# Designing an antibody Fv against a Marinomonas phage tail assembly protein

Target, the Marinomonas phage tail assembly protein: MSKELLKEKEVALSDGRIVKVRKPKLRDIRIHFSEPNLEERQIAIVGTLAQMTVDELDALDYDDFILLKDTAESFLSSTGAVA

Starting Fv, numbered sequentially along each chain: VH: EVQLVQSGAEVKKPGASVKVSCKASGYDFTDDYIYWVRQAPGQGLEWIGEIDPDDGETNFNEKFKSRATLTVDTSTSTAYLELSSLRSEDTAVYYCARDIFEEYWGQGTLVTVSS VL: DIQMTQSPSSLSASVGDRVTITCKASQNVLSPVAWFQQKPGKAPKGLIRSTSTLESGVPSRFSGSGSGTDFTLTISSLQPEDFATYYCQQLNPNSITFGQGTKVEIK

Co-folded model of the target and the binder:
Amino acid sequence: MSKELLKEKEVALSDGRIVKVRKPKLRDIRIHFSEPNLEERQIAIVGTLAQMTVDELDALDYDDFILLKDTAESFLSSTGAVA
Amino acid sequence: EVQLVQSGAEVKKPGASVKVSCKASGYDFTDDYIYWVRQAPGQGLEWIGEIDPDDGETNFNEKFKSRATLTVDTSTSTAYLELSSLRSEDTAVYYCARDIFEEYWGQGTLVTVSS
Amino acid sequence: DIQMTQSPSSLSASVGDRVTITCKASQNVLSPVAWFQQKPGKAPKGLIRSTSTLESGVPSRFSGSGSGTDFTLTISSLQPEDFATYYCQQLNPNSITFGQGTKVEIK
């Protein structure tokens, strides 16, 4: 399978919305480094990449949040690099 | 040492455009975002937008999105803000700044819009 | 967009006083808040990033705290060189917002 360098991916949520998730840059992650709780940090990173406010994130079904998180993480798998 | 050096003061008429430059030195220009912020006389700071010099991607304050253009020239390590359709309320000092985590600011460029 | 409202707009205090400036977001913020100091005729200078982390070279009398919608900058013992205007800043998706500023005057 050929991997392309994408700037964003579209995600269809369970309610039919299409959400664009940006490819992460270090800045998108680093702005959340002060959050020591890993789960809260992951939530904040997903919100940044999906361009969602706190209110919008809080309204998501959990499965939809996981889909967005998995989409964000998928950008890293295209390199095959070990962390 | 890191420096951001901006172009000189501008005087413009309403309806014109202005282009402010910001030349960076002392670091790898493509490593960090460049932000643009303005400050009207006696007023607070207002974010205009930002650009990633590595790929040219931008984010804008919605207020400016239709009138502002951010560009970079990596061969000269220079960022540019162009603001079109100027109005008197666009009179301000315009600042460029490097990434908020290793914060360095340009000296500011006064843009005066008057008829 | 998220609006950041600072209070007070200005204050006067004596050298040695404890000064507290608050910044209130119009909704919960995902990102940590930063604080900036600006003296007349100068570009802003970073004081605090990530709500509570002092920037390099910033005196320990400055501190930041807060979460959710409420954030505070504190100067534990005001010094003459602290005469300035202070701004909070937040980063939310596709948006950076500053508070309107708080002018601190030394009596």

All structures and binding outcomes here are computed predictions, not measurements.

## Trial 1: heavy-chain D99I and light-chain P93A

We begin with D to I at heavy-chain position 99 and P to A at light-chain position 93. D99, in CDR-H3, grazes target R27, while P93, in CDR-L3, rests against target Q51.

In this binder, the pair is predicted to reduce binding. No reliable pose emerges, and either swap could be responsible.

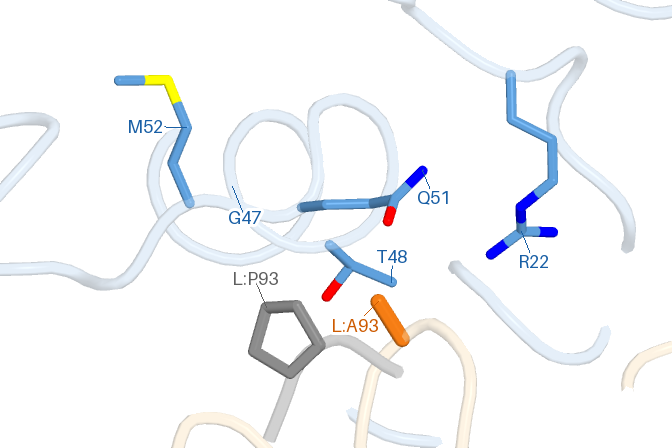
Light-chain P93A near target R22, T48 and Q51, with the old side chain gray, the new one orange and target residues blue. Dashes in these pictures mark polar contacts in a single prediction; the text follows the consensus of the predictions, so the two can differ.

## Trial 2: heavy-chain E57D and light-chain N94E

Now take E to D at heavy-chain position 57 and N to E at light-chain position 94. E57, in CDR-H2, forms a salt bridge with target K25. N94 hydrogen-bonds to target Q51.

In simulations of the complex, this variant is predicted to bind less favorably than the running best, still our starting design. Its placement is uncertain. Shortening one acid and introducing another might each matter.

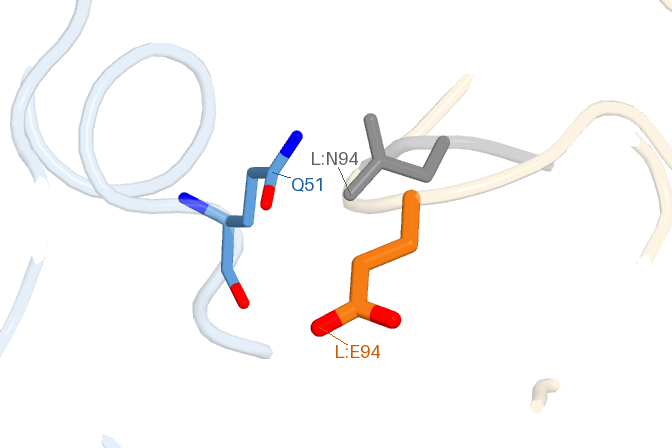
Light-chain N94E beside target Q51.

## Trial 3: light-chain S31Y

Next is S to Y at light-chain position 31, in CDR-L1. The serine brushes I31 and H32 on a target helix.

The variant's predicted binding underperforms the running best. We have no dependable structure, but an aromatic ring may be too bulky here.

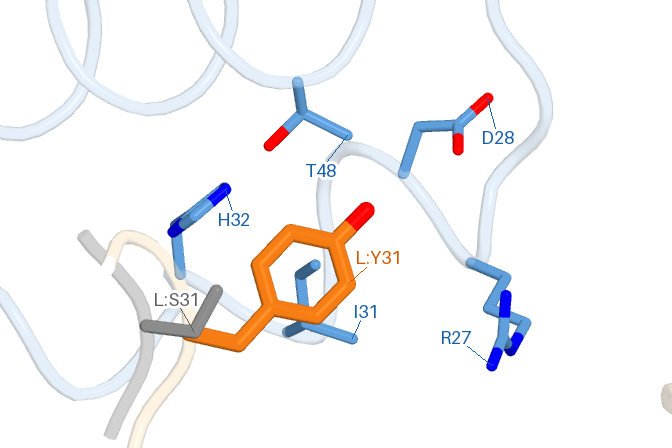
Light-chain S31Y overlaid on the earlier pose, near target I31 and H32.

## Trial 4: light-chain N94D

Here we try N to D at light-chain position 94, replacing the amide that hydrogen-bonds to target Q51.

This swap reduces predicted binding, and the pose is unresolved. Aspartate keeps roughly the same shape, so the added charge or lost hydrogen-bond donor is a plausible cause.

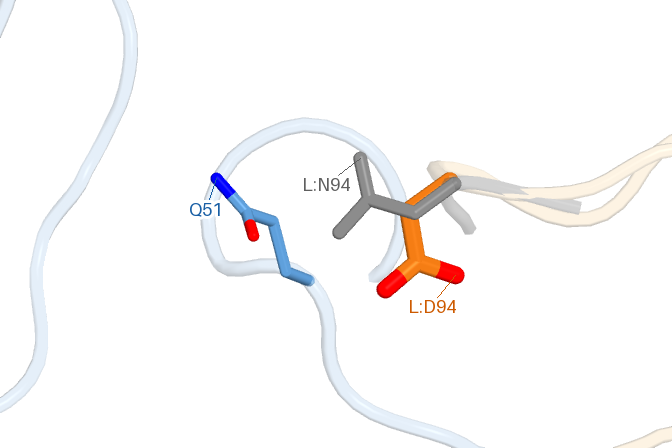
Light-chain N94D overlaid on the earlier pose, beside target Q51.

## Trial 5: light-chain S31V and N94E

We combine S to V at light-chain position 31, bordering target I31 and H32, with N to E at position 94, which contacts target Q51.

The variant is expected to bind less favorably than the running best, and it has no trustworthy pose. Every acid tried at 94 has accompanied a setback, so I suspect the glutamate, though it is not isolated.

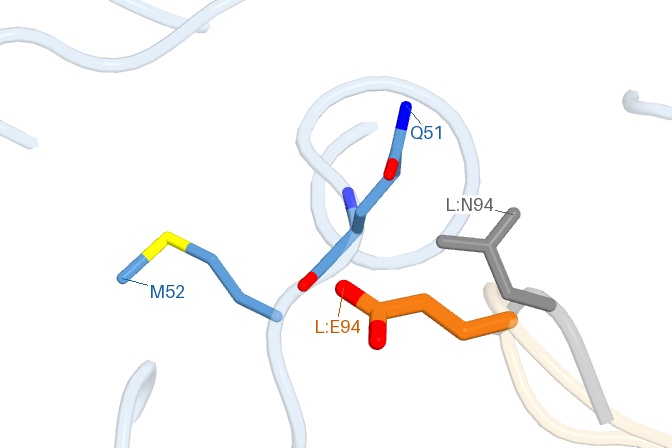
Light-chain N94E overlaid on the earlier pose, near target Q51 and M52.

## Trial 6: heavy-chain E57D and light-chain P93G

Consider E to D at heavy-chain position 57 with P to G at light-chain position 93. The old residues contact target K25 and Q51, respectively.

This variant's computed binding outperforms the running best, and we carry both swaps forward. D57 only skims target K7 and K25, and G93 skims target R22, T48 and Q51. The gains appear in CDR-L1: light-chain N28 makes a backbone-to-backbone hydrogen bond with target V54, V29 meets target T53, and L30 reaches target I43. Glycine's flexibility may let the light chain settle differently, but we cannot divide the credit.

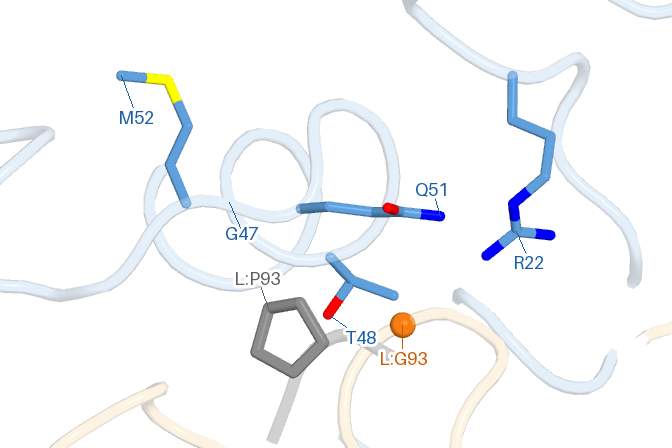
Light-chain P93G near target R22, T48 and Q51.

## Trial 7: heavy-chain Y33D and F101H

These swaps are Y to D at heavy-chain position 33 and F to H at position 101. Y33 lies against target K25 and R27, hydrogen-bonding to K25. F101 covers target R27, R30 and I31.

Together they sharply reduce predicted binding, leaving no credible pose. The original rings probably supply packing, against isoleucine and the long stems of basic side chains, that smaller, polar replacements cannot match.

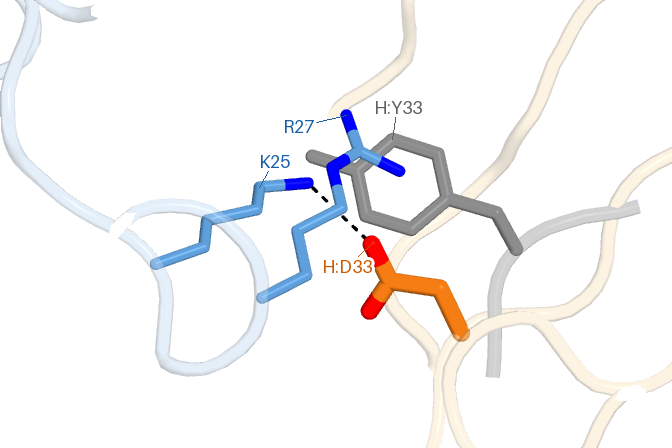
Heavy-chain Y33D beside target K25 and R27.

## Trial 8: light-chain S31V and N92V

We pair S to V at light-chain position 31 with N to V at position 92. S31 lightly touches target I31 and H32, and N92 has no lasting target contact.

In simulations, this variant is predicted to bind more favorably and becomes the running best, with both valines retained. V31 also brushes target T48, V92 stays out of contact, and light-chain N94 loses a hydrogen bond it had been making to target R22. These contacts do not explain the gain.

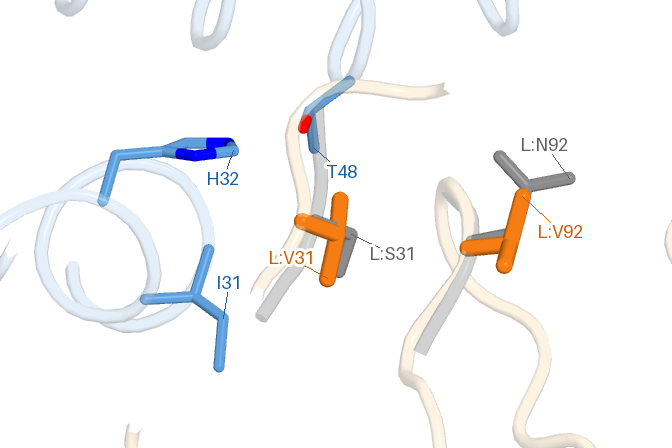
Light-chain S31V and N92V, with target I31, H32 and T48.

## Trial 9: light-chain N94A

Now comes N to A at light-chain position 94. The asparagine currently leans on R22, in a target strand.

The variant's predicted binding falls far short of the running best, and its pose is indeterminate. A methyl group probably cannot replace the amide's reach and polarity.

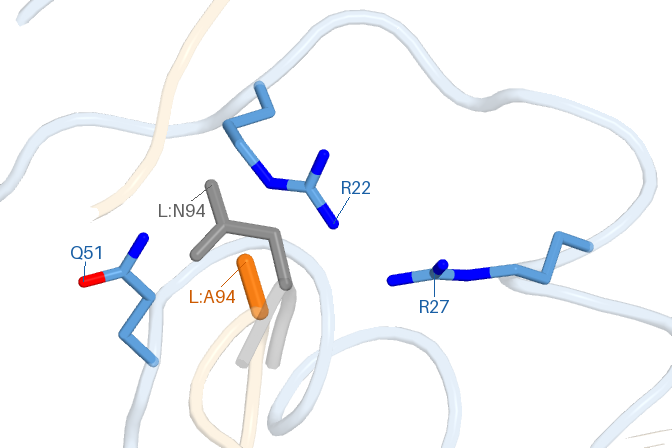
Light-chain N94A near target R22, R27 and Q51.

## Trial 10: heavy-chain F101Y and light-chain N28L

Take F to Y at heavy-chain position 101 and N to L at light-chain position 28. F101 sits against target R27, R30 and I31. N28 holds target V54 through packing and a backbone hydrogen bond.

In this binder, the pair is expected to reduce binding greatly. No clear pose forms. The added hydroxyl might fit poorly, or leucine might distort CDR-L1.

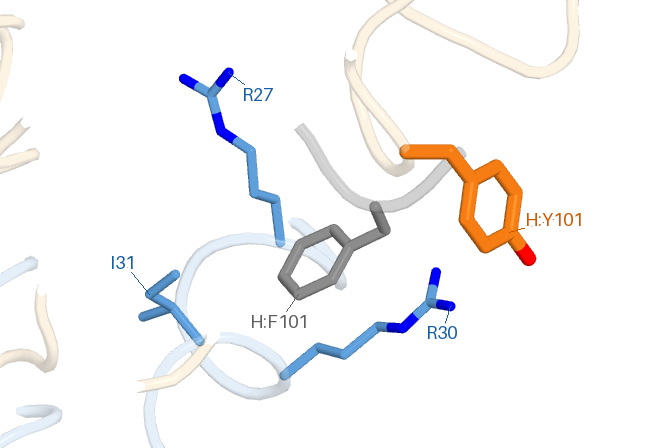
Heavy-chain F101Y overlaid on the earlier pose, with target R27, R30 and I31.

## Trial 11: light-chain N94W

We turn to N to W at light-chain position 94, where asparagine contacts target R22.

The variant is predicted to bind less favorably than the running best. Tryptophan packs against target R22 and Q51 and hydrogen-bonds to Q51, but heavy-chain F101 loses target R27. The large ring may shift the whole interface. With the acids and alanine also faring worse, this position seems to prefer a compact, neutral amide.

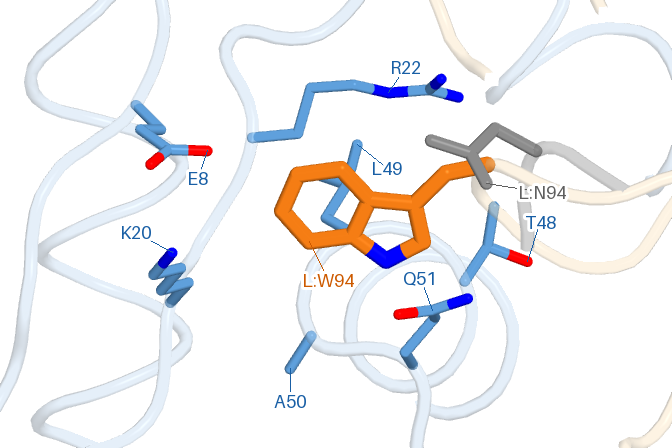
Light-chain N94W near target R22, T48 and Q51.

## Trial 12: heavy-chain E50W and light-chain G93K

Here are E to W at heavy-chain position 50 and G to K at light-chain position 93. E50 forms a salt bridge with target R27. G93 grazes target R22, D28, T48 and Q51.

Predicted binding underperforms the running best by a wide margin, with no settled pose. Tryptophan removes a charge partner, and lysine may crowd the site near target R22. Either could account for it.

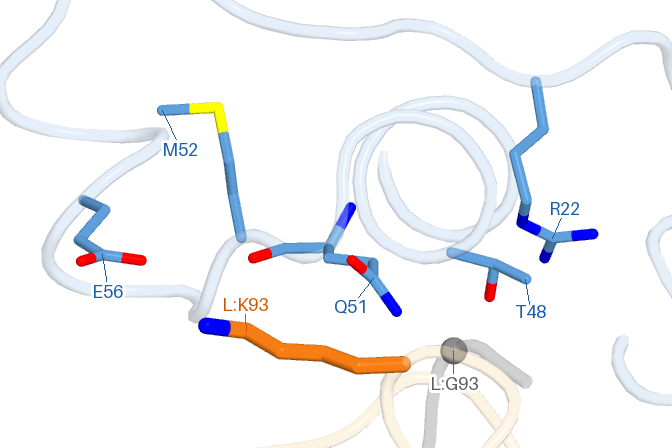
Light-chain G93K overlaid on the earlier pose, near target R22, T48 and Q51.

## Trial 13: heavy-chain D54Y

Next we have D to Y at heavy-chain position 54, a CDR-H2 residue with no persistent target contact.

The swap leaves predicted binding essentially unchanged, and we do not keep it. Tyrosine finds no stable partner either, suggesting that this position lies outside the interface.

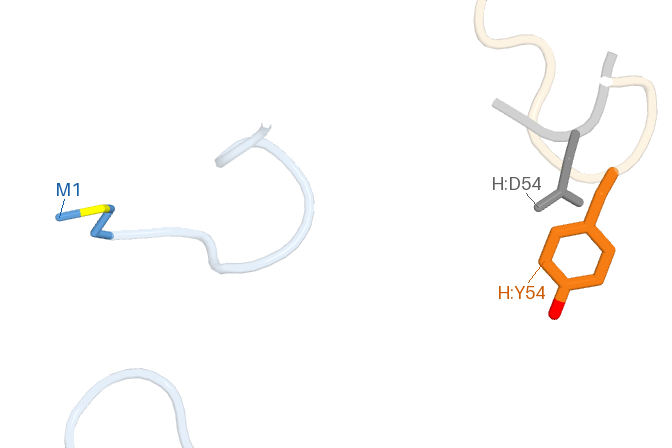
Heavy-chain D54Y with target M1.

## Trial 14: heavy-chain T30Y and light-chain N28L

This trial joins T to Y at heavy-chain position 30 with N to L at light-chain position 28. T30, in CDR-H1, has no regular target contact, whereas N28 engages target V54.

In simulations, the variant is predicted to bind far less favorably than the running best and cannot be placed reliably. N28L has now accompanied two large losses, making it the likelier cause, although we have not seen it alone.

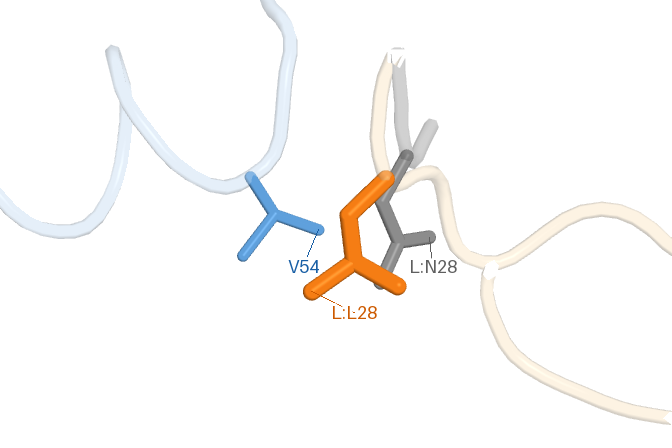
Light-chain N28L overlaid on the earlier pose, beside target V54.

## Trial 15: heavy-chain D55L

Consider D to L at heavy-chain position 55. This aspartate forms a salt bridge with K25, in a target loop.

Computed binding trails the running best badly, and the pose is uncertain. Leucine cannot balance lysine's charge, so that salt bridge appears important, even with other acids nearby.

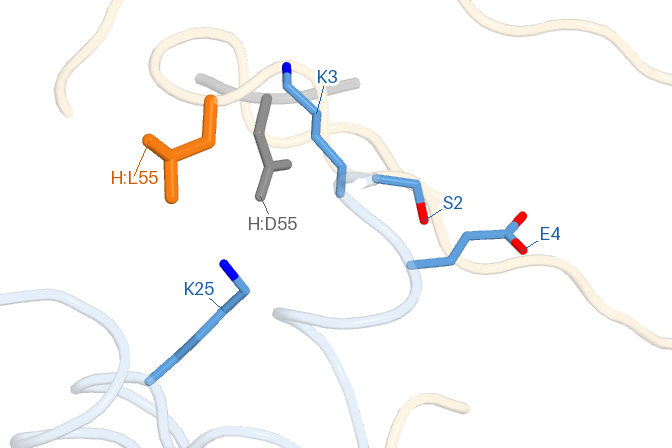
Heavy-chain D55L near target K3, E4 and K25.

## Trial 16: light-chain V29Y

Now we try V to Y at light-chain position 29. The valine rests on T53, in a target loop.

In this binder, the swap is predicted to boost binding greatly, giving us a new running best. Tyrosine spans target Q51, M52 and T53. Its broad ring probably covers loop surface that valine is too short to reach.

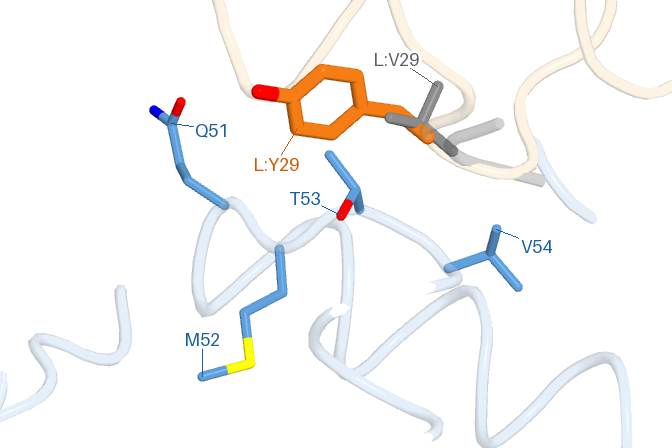
Light-chain V29Y with target Q51, M52, T53 and V54.

## Trial 17: heavy-chain D57Q and light-chain N28S

We combine D to Q at heavy-chain position 57 with N to S at light-chain position 28. D57 by now forms salt bridges with target K7 and K25, while N28 contacts target V54.

The variant is expected to bind far less favorably than the running best. Q57 merely packs against target K7, whereas S28 preserves both the packing and the backbone bond with target V54. Light-chain L30 gains target I43 and L57, but light-chain P32 loses target I31. The missing salt bridges are the likeliest explanation, though serine may contribute.

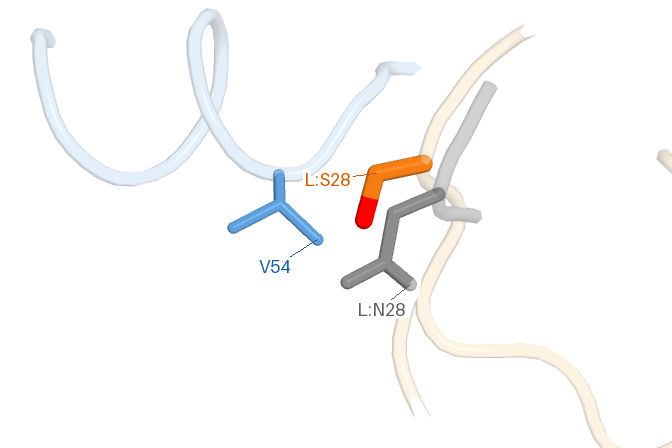
Light-chain N28S beside target V54.

## The overall best design

The best design comes from trial 16: VH: EVQLVQSGAEVKKPGASVKVSCKASGYDFTDDYIYWVRQAPGQGLEWIGEIDPDDGDTNFNEKFKSRATLTVDTSTSTAYLELSSLRSEDTAVYYCARDIFEEYWGQGTLVTVSS VL: DIQMTQSPSSLSASVGDRVTITCKASQNYLVPVAWFQQKPGKAPKGLIRSTSTLESGVPSRFSGSGSGTDFTLTISSLQPEDFATYYCQQLVGNSITFGQGTKVEIK

It carries heavy-chain E57D and light-chain V29Y, S31V, N92V and P93G. Its predicted binding is far better than the start's, and its interface is modelled with confidence.

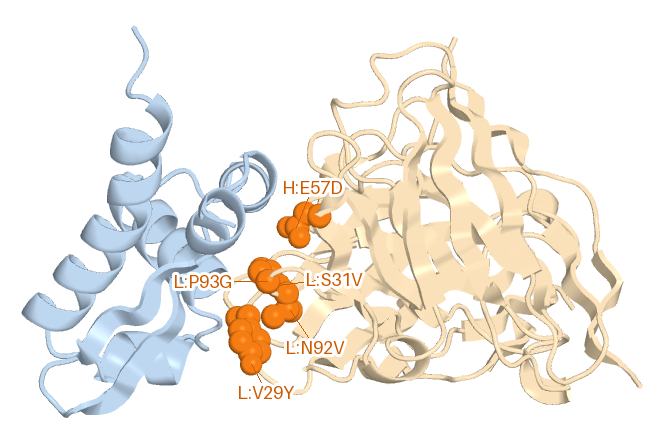
The final complex, with the target pale blue, the binder pale orange and side chains that differ from the start as orange spheres.

## What this target wants from a binder

On the heavy chain, the predictions favor acids facing the target's basic residues: E50 for R27, D52 and D55 for K25, and D57 for K7 and K25. They also favor keeping the rings of heavy-chain Y33 and F101, which together cover target K25, R27, R30 and I31.

On the light chain, they favor tyrosine at 29, across target Q51 to T53, and N28 with its backbone bond to target V54. Nonpolar L30 meets target A44 and V54, while P32 and L91 meet target I31. Valines at 31 and 92 and glycine at 93 are favored too, though only tested in pairs.

The predictions argue against tyrosine at light-chain 31 and against replacing light-chain N94 with an acid, alanine or tryptophan. More tentatively, they disfavor leucine at light-chain 28. Above all, they favor preserving the charge of the heavy-chain acids that contact the target.